# A minibinder against the strands and loops of a ubiquitin-like domain

The binder covered a surface of strands and adjoining loops on a ubiquitin-like domain-containing protein from Percomorphaceae. This surface offered nonpolar side chains, exposed backbone groups and several arginines.

Target sequence: MAVQLKVNGPRGEEKIIDLCDDEEQMKRITVLHLKKKIEHELRIIHDIRMVFRTQTLEESSLLSSYGIKHMSTIQTLLMLPGGHR

Starting binder sequence: SEEERIVRSFYNRLEKVQRDVDRIIASKDPEGALKKVEENVKEVKRIEKEVRKADISKENKILQLGFVKNYLYLLGNLKELKEEQLAELLAQ

Predicted complex (target, then binder):
């Protein structure tokens, strides 16, 4: 069963991203891996951070540690505090 | 240029919205957080109106309206989550 995520990109993008082929693979995926995939698919050259529900995601953490699963919605933001210039 | 100054002003206002979003996310006071959500929804909608009327390029308008759309999504989701937190608190 493929695992997909709904991603709200920082510029108002709405995309469903194919993350991996099954939930076993998903258990090994880090937040950093997802970040790089989103940056690539949405063609984002600036840094982003990701939020799931009321949690800001830490890059070294596993996605599964936040309860992220098939068709979870990931919010993204450009320019963390002090970032816009 | 004047356009760069206008666009930078929108970025600065959206950066403040982002800081408020961070406080809303971290808040343990769902009723206060909901007030902050309402305030920020109003501010983002004001930004939207100003972007649409601004003397800036179509490309910059599309970009700024995209940011507006994203923040409205986020604030809407936070409203629902904080309403859930408030309901849980009141049920205790």
């Amino acid at each position: 069963m493929a695992v997909q995520l709904k991603v709200n990109g920082p510029r108002g993008e709405e995309k469903i991203i194919d993350l991996c082929d099954d939930e076993e693979q998903m258990k090994r995926i880090t937040v950093l891996h997802l970040k790089k995939k989103i940056e690539h698919e949405l063609r984002i050259i600036h840094d982003i951070r990701m939020v799931f529900r009321t949690q800001t995601l830490e890059e070294s953490s596993l996605l599964s540690s936040y309860g992220i699963k098939h068709m979870s919605t990931i919010q993204t933001l450009l320019m963390l505090p002090g970032g816009h210039r | 240029s004047e356009e760069e100054r206008i666009v930078r002003s929108f970025y600065n206002r959206l950066e403040k919205v982002q800081r408020d979003v961070d406080r809303i996310i971290a808040s343990k006071d769902p009723e206060g957080a909901l007030k902050k959500v309402e305030e920020n929804v109003k501010e983002v909608k004001r930004i939207e109106k100003e972007v649409r009327k601004a003397d800036i390029s179509k490309e910059n308008k599309i970009l700024q309206l995209g940011f507006v759309k994203n923040y409205l999504y986020l604030l809407g989701n936070l409203k629902e989550l904080k309403e859930e937190q408030l309901a849980e608190l009141l049920a205790q």

All structures were computed, and every verdict on binding came from a predicted interface score, not a measurement.

In the starting model, the binder's first helix set Gln18 against target Leu77 and paired Asp22 with target Arg49. Its third helix ran from the target's Pro10 and Arg11, past Leu77, to the loop holding Arg53 and Thr54. Each trial was made from, and compared with, the best design so far, called the baseline.

## The helix faces over the target strands

Trial 1 changed binder isoleucine 25 to valine, asparagine 70 to leucine and tyrosine 73 to isoleucine, and was strongly disfavored by the calculation. In the baseline, Ile25 had rested on target Val51 and Thr54, Asn70 had hydrogen-bonded to the backbone of target Thr76, and Tyr73 had covered target Asn8. The variant could not be placed reliably, and no single mutation could be blamed.

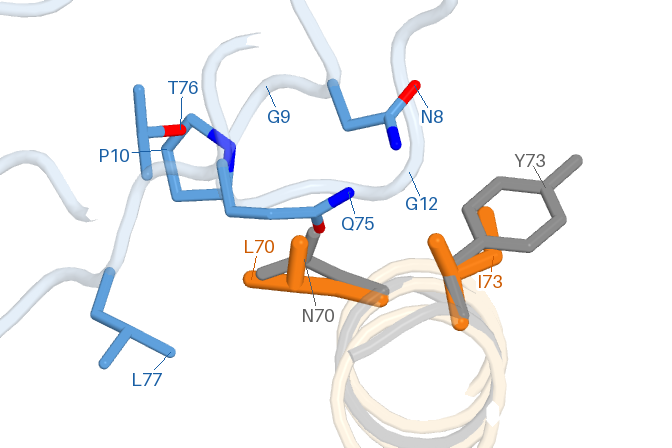
Asparagine 70 to leucine and tyrosine 73 to isoleucine, overlaid on the baseline pose near target Asn8 and Thr76, with old side chains gray, new ones orange and target residues blue. In every panel, a dashed line is a polar contact in that particular model; the text follows the consensus of the predictions, so the two can differ.

Trial 2 combined glutamine 18 to isoleucine, tyrosine 73 to tryptophan and leucine 78 to glutamate. It was far inferior by the score. Gln18 and Tyr73 had lain against the target strands, while binder Leu78 had only grazed target Arg53. A bulkier ring or a new charge may have fitted poorly, but the model was too uncertain to tell.

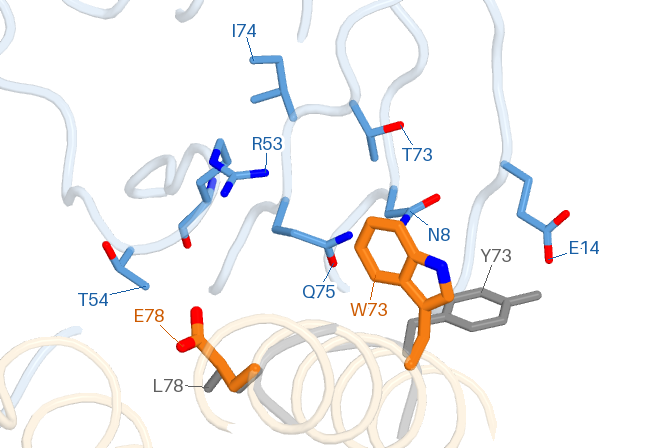
Tyrosine 73 to tryptophan and leucine 78 to glutamate, overlaid on the baseline pose near target Asn8, Arg53 and Thr54.

In trial 3, tyrosine 11 to serine, glycine 66 to tyrosine and tyrosine 71 to glutamine were together disfavored. Tyr11 had lacked a steady partner, but Gly66 had shared a backbone hydrogen bond with target Gly12, and Tyr71 had covered target Leu77. No dependable pose emerged, although crowding at the close backbone approach and loss of nonpolar cover were both plausible causes.

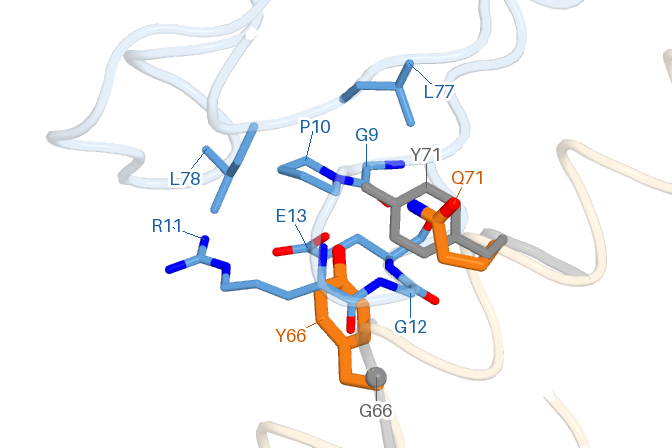
Glycine 66 to tyrosine and tyrosine 71 to glutamine, overlaid on the baseline pose near target Gly12 and Leu77.

Trial 4 introduced tyrosine 11 to aspartate, isoleucine 25 to tyrosine and asparagine 70 to serine, and the calculation disfavored it heavily. Serine may have been too short to reach the backbone of target Thr76, or tyrosine too large beside target Val51 and Thr54. The variant's uncertain placement left both ideas open.

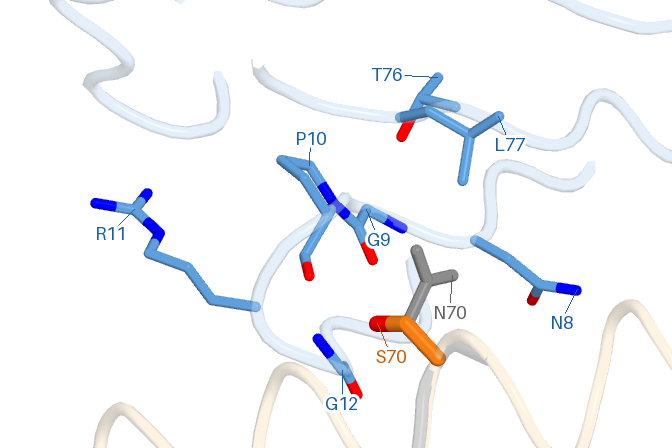
Asparagine 70 to serine, overlaid on the baseline pose near target Pro10 and Thr76.

Trial 5 made tyrosine 73 to isoleucine alone and was far inferior by the score. The ring had lain over target Asn8, and without it the binder found no well-defined position. The starting interface therefore appeared to depend on this broad side chain, and the mutation could have been enough to account for trial 1.

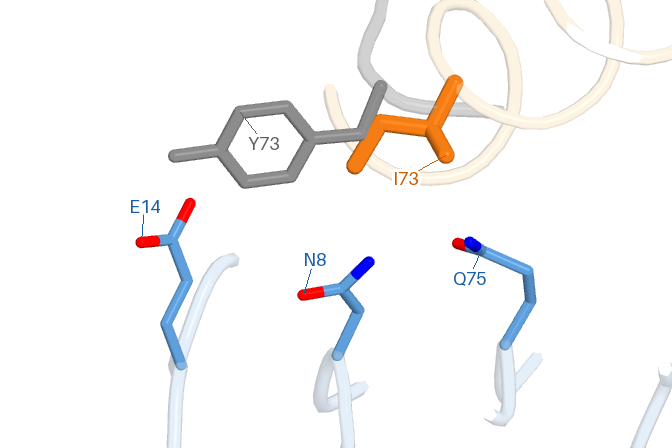
Tyrosine 73 to isoleucine beside target Asn8, Glu14 and Gln75.

Trial 6 joined asparagine 70 to histidine, leucine 74 to methionine and asparagine 77 to histidine, a set disfavored by the calculation. His70 hydrogen-bonded to the backbone of target Pro10 and Leu78 in place of Thr76, Met74 kept the leucine's partners, and His77 leaned on target Gln75. The binder shifted, gaining contact with target Leu80 and Pro81 but losing packing on Arg11 and the backbone bond to Gly12. That exchange may have cost more than it returned.

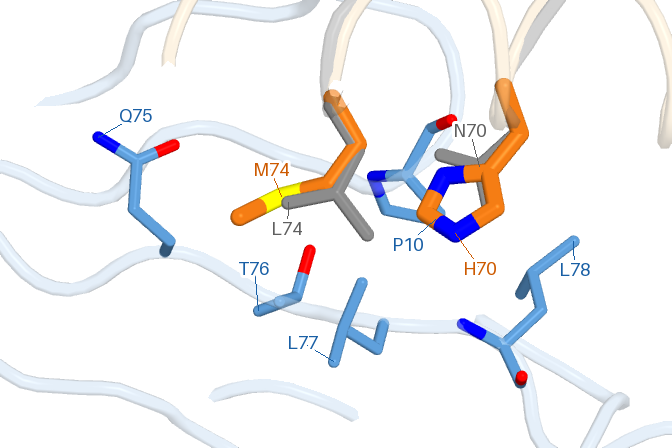
Asparagine 70 to histidine and leucine 74 to methionine near target Pro10, Leu77 and Leu78, with the old binder overlaid on the new pose.

## The target's tail, Leu77 and Arg49

Trial 7, glutamate 15 to serine, left the score essentially unchanged. The glutamate had hydrogen-bonded to the backbone of target Gly83, whereas serine only brushed the tail, and binder Gln18 gained contact with target Leu80. The bond to Gly83 seemed dispensable, but the mutation was not kept.

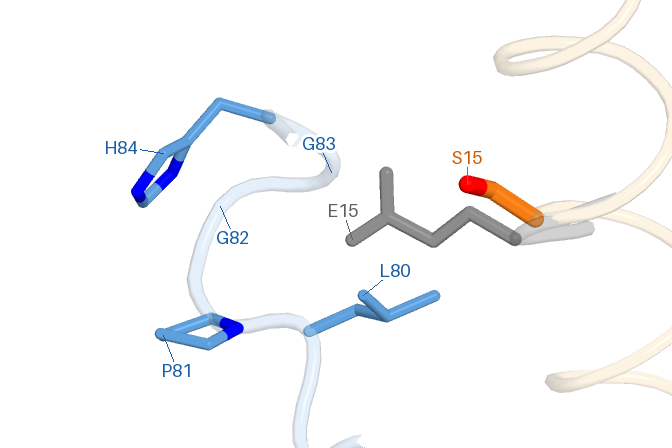
Glutamate 15 to serine beside target Leu80 and Gly83.

Leucine 74 to valine, in trial 8, was inferior by the score. Leucine had reached target Gln75 and Leu77, while the shorter valine met only Leu77. As in trial 6, the binder moved toward target Leu80 and Pro81 and gave up contacts with Arg11 and Gly12, again suggesting an unhelpful shift.

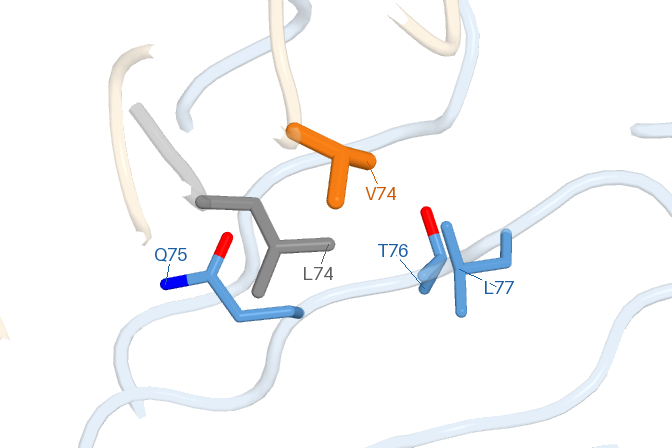
Leucine 74 to valine beside target Gln75 and Leu77.

Trial 9 changed arginine 8 to lysine, glutamate 15 to arginine and glutamine 18 to aspartate. The calculation disfavored it. Binder Arg8 had made no lasting contact, whereas Glu15 and Gln18 had met target Gly83 and Leu77. The new contacts could not be resolved, though a short, charged aspartate would probably be a poor neighbor for leucine.

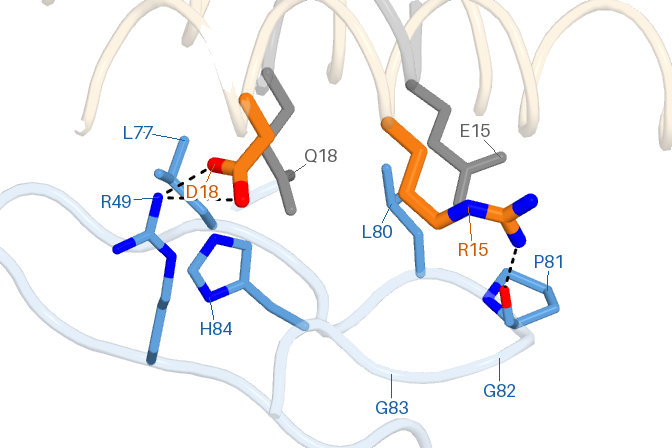
Glutamine 18 to aspartate and glutamate 15 to arginine near target Arg49, Leu77 and Gly83.

In trial 10, aspartate 22 to glutamate was strongly disfavored. Asp22 had formed a salt bridge with target Arg49, and the variant yielded no trustworthy arrangement. Because the charge was preserved, the extra methylene group was the likely difficulty.

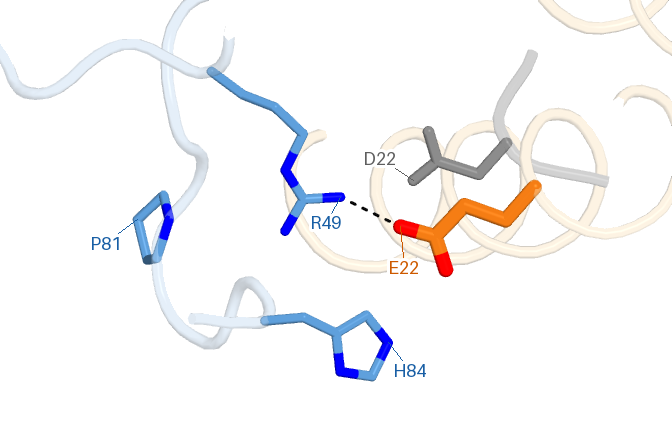
Aspartate 22 to glutamate near target Arg49, Pro81 and His84.

Trial 11 combined isoleucine 25 to serine, glycine 66 to tyrosine and leucine 74 to asparagine, and was far inferior by the score. Polar groups replaced nonpolar side chains that had covered target Val51 and Leu77, and a large ring again occupied the position next to target Gly12. Any of these could have contributed, and the binder's placement was too doubtful to separate them.

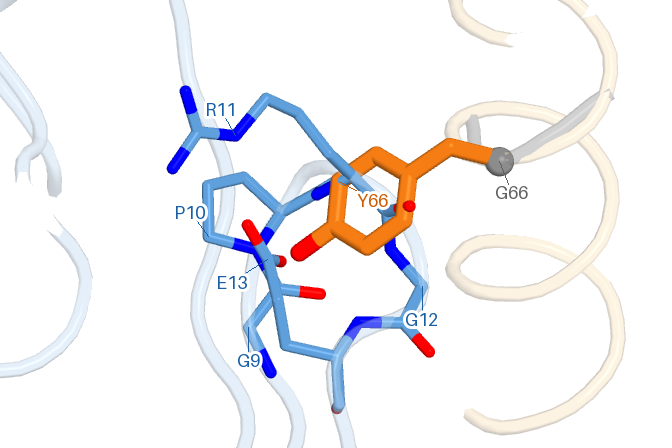
Glycine 66 to tyrosine, overlaid on the baseline pose near target Arg11 and Gly12.

Glutamate 15 to lysine, glutamine 18 to glutamate and isoleucine 25 to leucine made up trial 12, which was disfavored by a wide margin. The mutations reversed a charge near target Gly83, added one beside Leu77 and reshaped the side chain facing Val51 and Thr54. No reliable complex resulted. Like trial 9, it hinted that acids suited binder position 18 poorly, without isolating that effect.

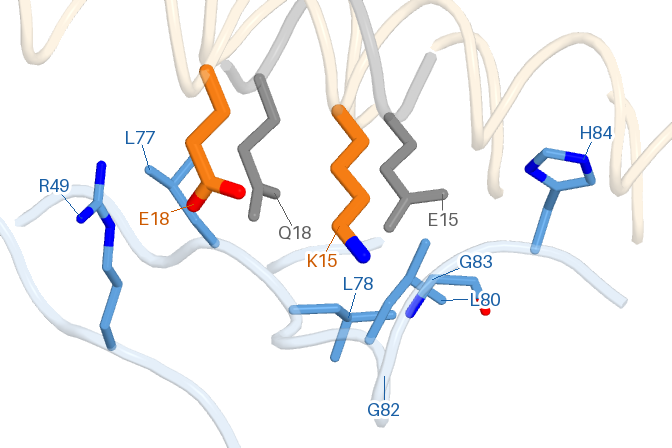
Glutamine 18 to glutamate and glutamate 15 to lysine near target Arg49, Leu77 and Gly83.

## The target loops at Pro10 and Thr54

Trial 13, phenylalanine 67 to tyrosine, scored about level with the baseline and was not carried forward. The ring stayed against target Arg11 and Leu78 but left Pro10, while binder Gln18 and Lys69 added packing on target Leu80 and Glu14, respectively. The added hydroxyl found no hydrogen-bond partner on the target.

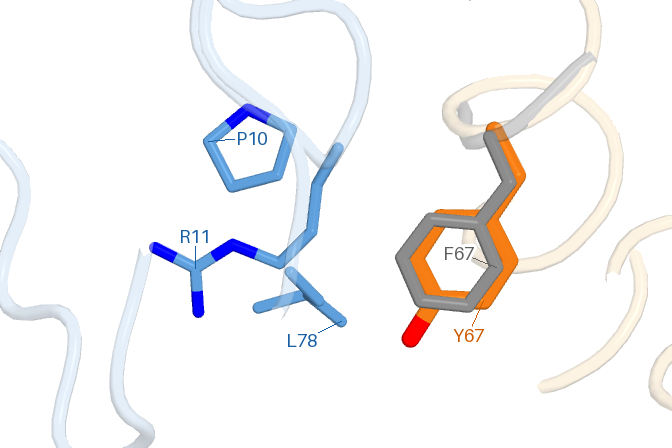
Phenylalanine 67 to tyrosine beside target Pro10, Arg11 and Leu78.

Trial 14, binder leucine 78 to valine, was strongly favored by the calculation and became the baseline. Leucine had scarcely reached target Arg53, whereas valine sat against Thr54. Elsewhere, binder Gln18 gained a hydrogen bond to target Arg49, and Asn70 gained one to the backbone of target Gly9. The Asp22 salt bridge was lost, as were the contacts of Ile25 with target Val51 and Leu63 with target Arg11. The smaller side chain may have let the whole helix face settle differently.

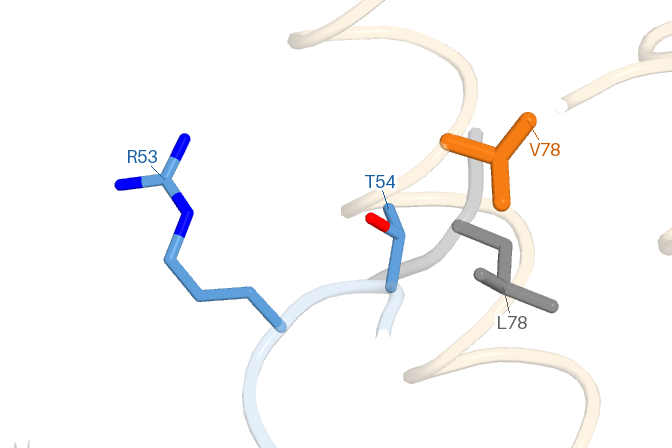
Leucine 78 to valine beside target Arg53 and Thr54.

## The strand around target Leu77 and the binder's periphery

Trial 15 added glutamate 15 to methionine, glutamine 18 to leucine and tyrosine 73 to isoleucine. It was superior by the score, and all three were carried forward. Glu15 had only skimmed target His84 in the baseline, while Met15 lay against target Met79. Leu18 traded the hydrogen bond to target Arg49 for packing on Arg49, Leu77 and Met79, and the Asp22 salt bridge returned. Ile73 touched target Gln75, where tyrosine had by then covered both Thr73 and Gln75.

The mutation so costly in trial 5 was thus tolerated here, perhaps because Val78 or the new nonpolar contacts had reduced reliance on the ring.

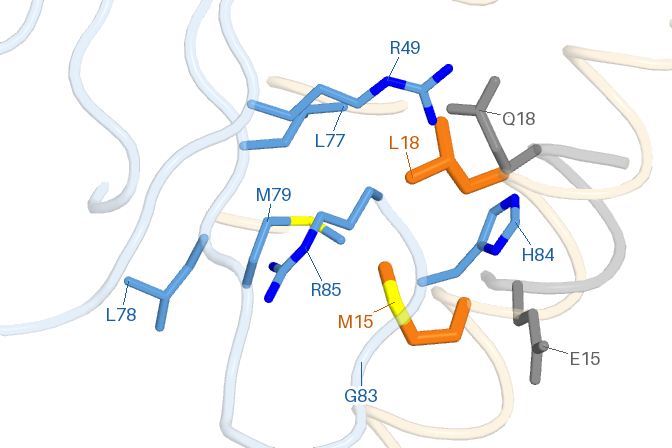
Glutamine 18 to leucine and glutamate 15 to methionine near target Arg49, Leu77 and Met79.

Trial 16 changed methionine 15 to glutamine, phenylalanine 67 to glutamine and asparagine 70 to leucine. The calculation favored it, making it the baseline. Gln15 exchanged packing on target Met79 for a hydrogen bond to the backbone of target Leu78. Where Phe67 had rested on target Pro10 and Leu78, Gln67 hydrogen-bonded to the backbone of both and of Thr76. Leu70 gave up the asparagine's bonds to the target backbone and nestled against Asn8, Thr76 and Leu77.

Positions 67 and 70 appeared to have swapped roles, with an amide still satisfying the exposed backbone. Leu70 had lacked that support in trial 1, although neither trial isolated its effect.

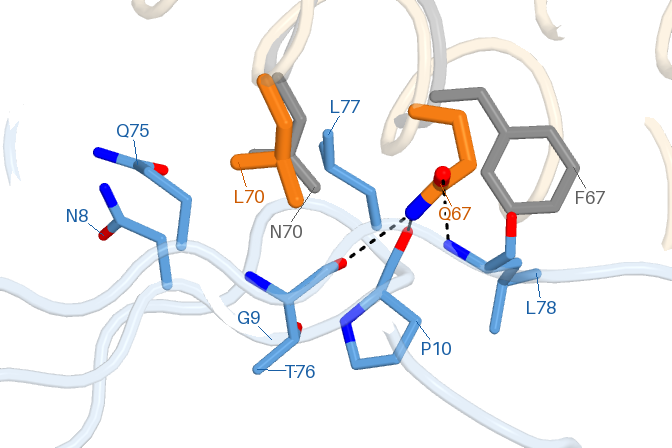
Asparagine 70 to leucine and phenylalanine 67 to glutamine near target Asn8, Pro10, Thr76 and Leu78.

In trial 17, glycine 32 to lysine was neither favored nor disfavored, and the baseline stood. This position lay on the binder's second helix, where neither residue made a persistent contact with the target.

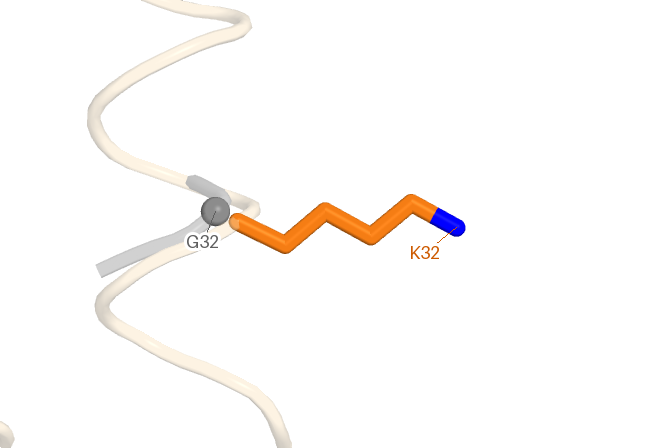
Glycine 32 to lysine, with no target residue near enough to be drawn.

## The interface as a whole

The best design came from trial 16 and was far superior to the start by the score, with a confidently predicted interface. It differed from the start in carrying Gln15, Leu18, Gln67, Leu70, Ile73 and Val78.

Final binder sequence: SEEERIVRSFYNRLQKVLRDVDRIIASKDPEGALKKVEENVKEVKRIEKEVRKADISKENKILQLGQVKLYLILLGNVKELKEEQLAELLAQ

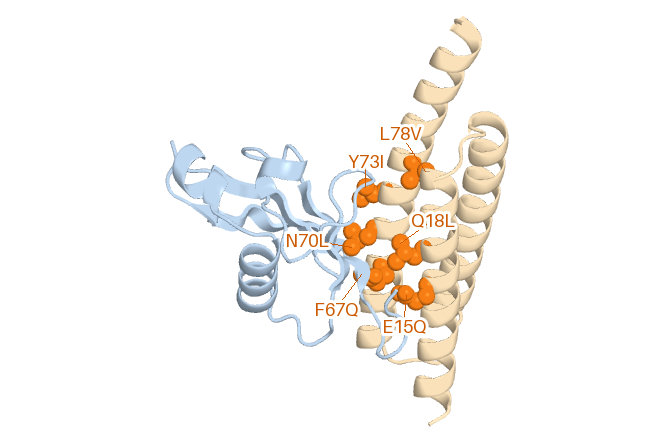
The final complex, with the target pale blue, the binder pale orange and side chains that differ from the start as orange spheres.

The predictions favored nonpolar cover for target Leu77, supplied by binder Leu18, Leu70 and Tyr71, alongside amides at positions 15 and 67 that hydrogen-bonded to the exposed target backbone. On one flank, binder Tyr11, Ile62 and Leu63 covered the target's Pro10 loop, Leu78 and Leu80. On the other, a compact valine at position 78, the only mutation favored on its own, joined Ile25 and Leu81 around target Thr54. The binder's acidic Asp22 and Glu80 paired with target Arg49 and Arg53.

In the starting design, the predictions argued against lengthening Asp22 or shortening Leu74, and less directly against acids at position 18 or bulk at position 66. Isoleucine at 73 and leucine at 70 appeared in both favored and disfavored designs, so the predicted fit of a side chain was best judged together with the rest of the interface.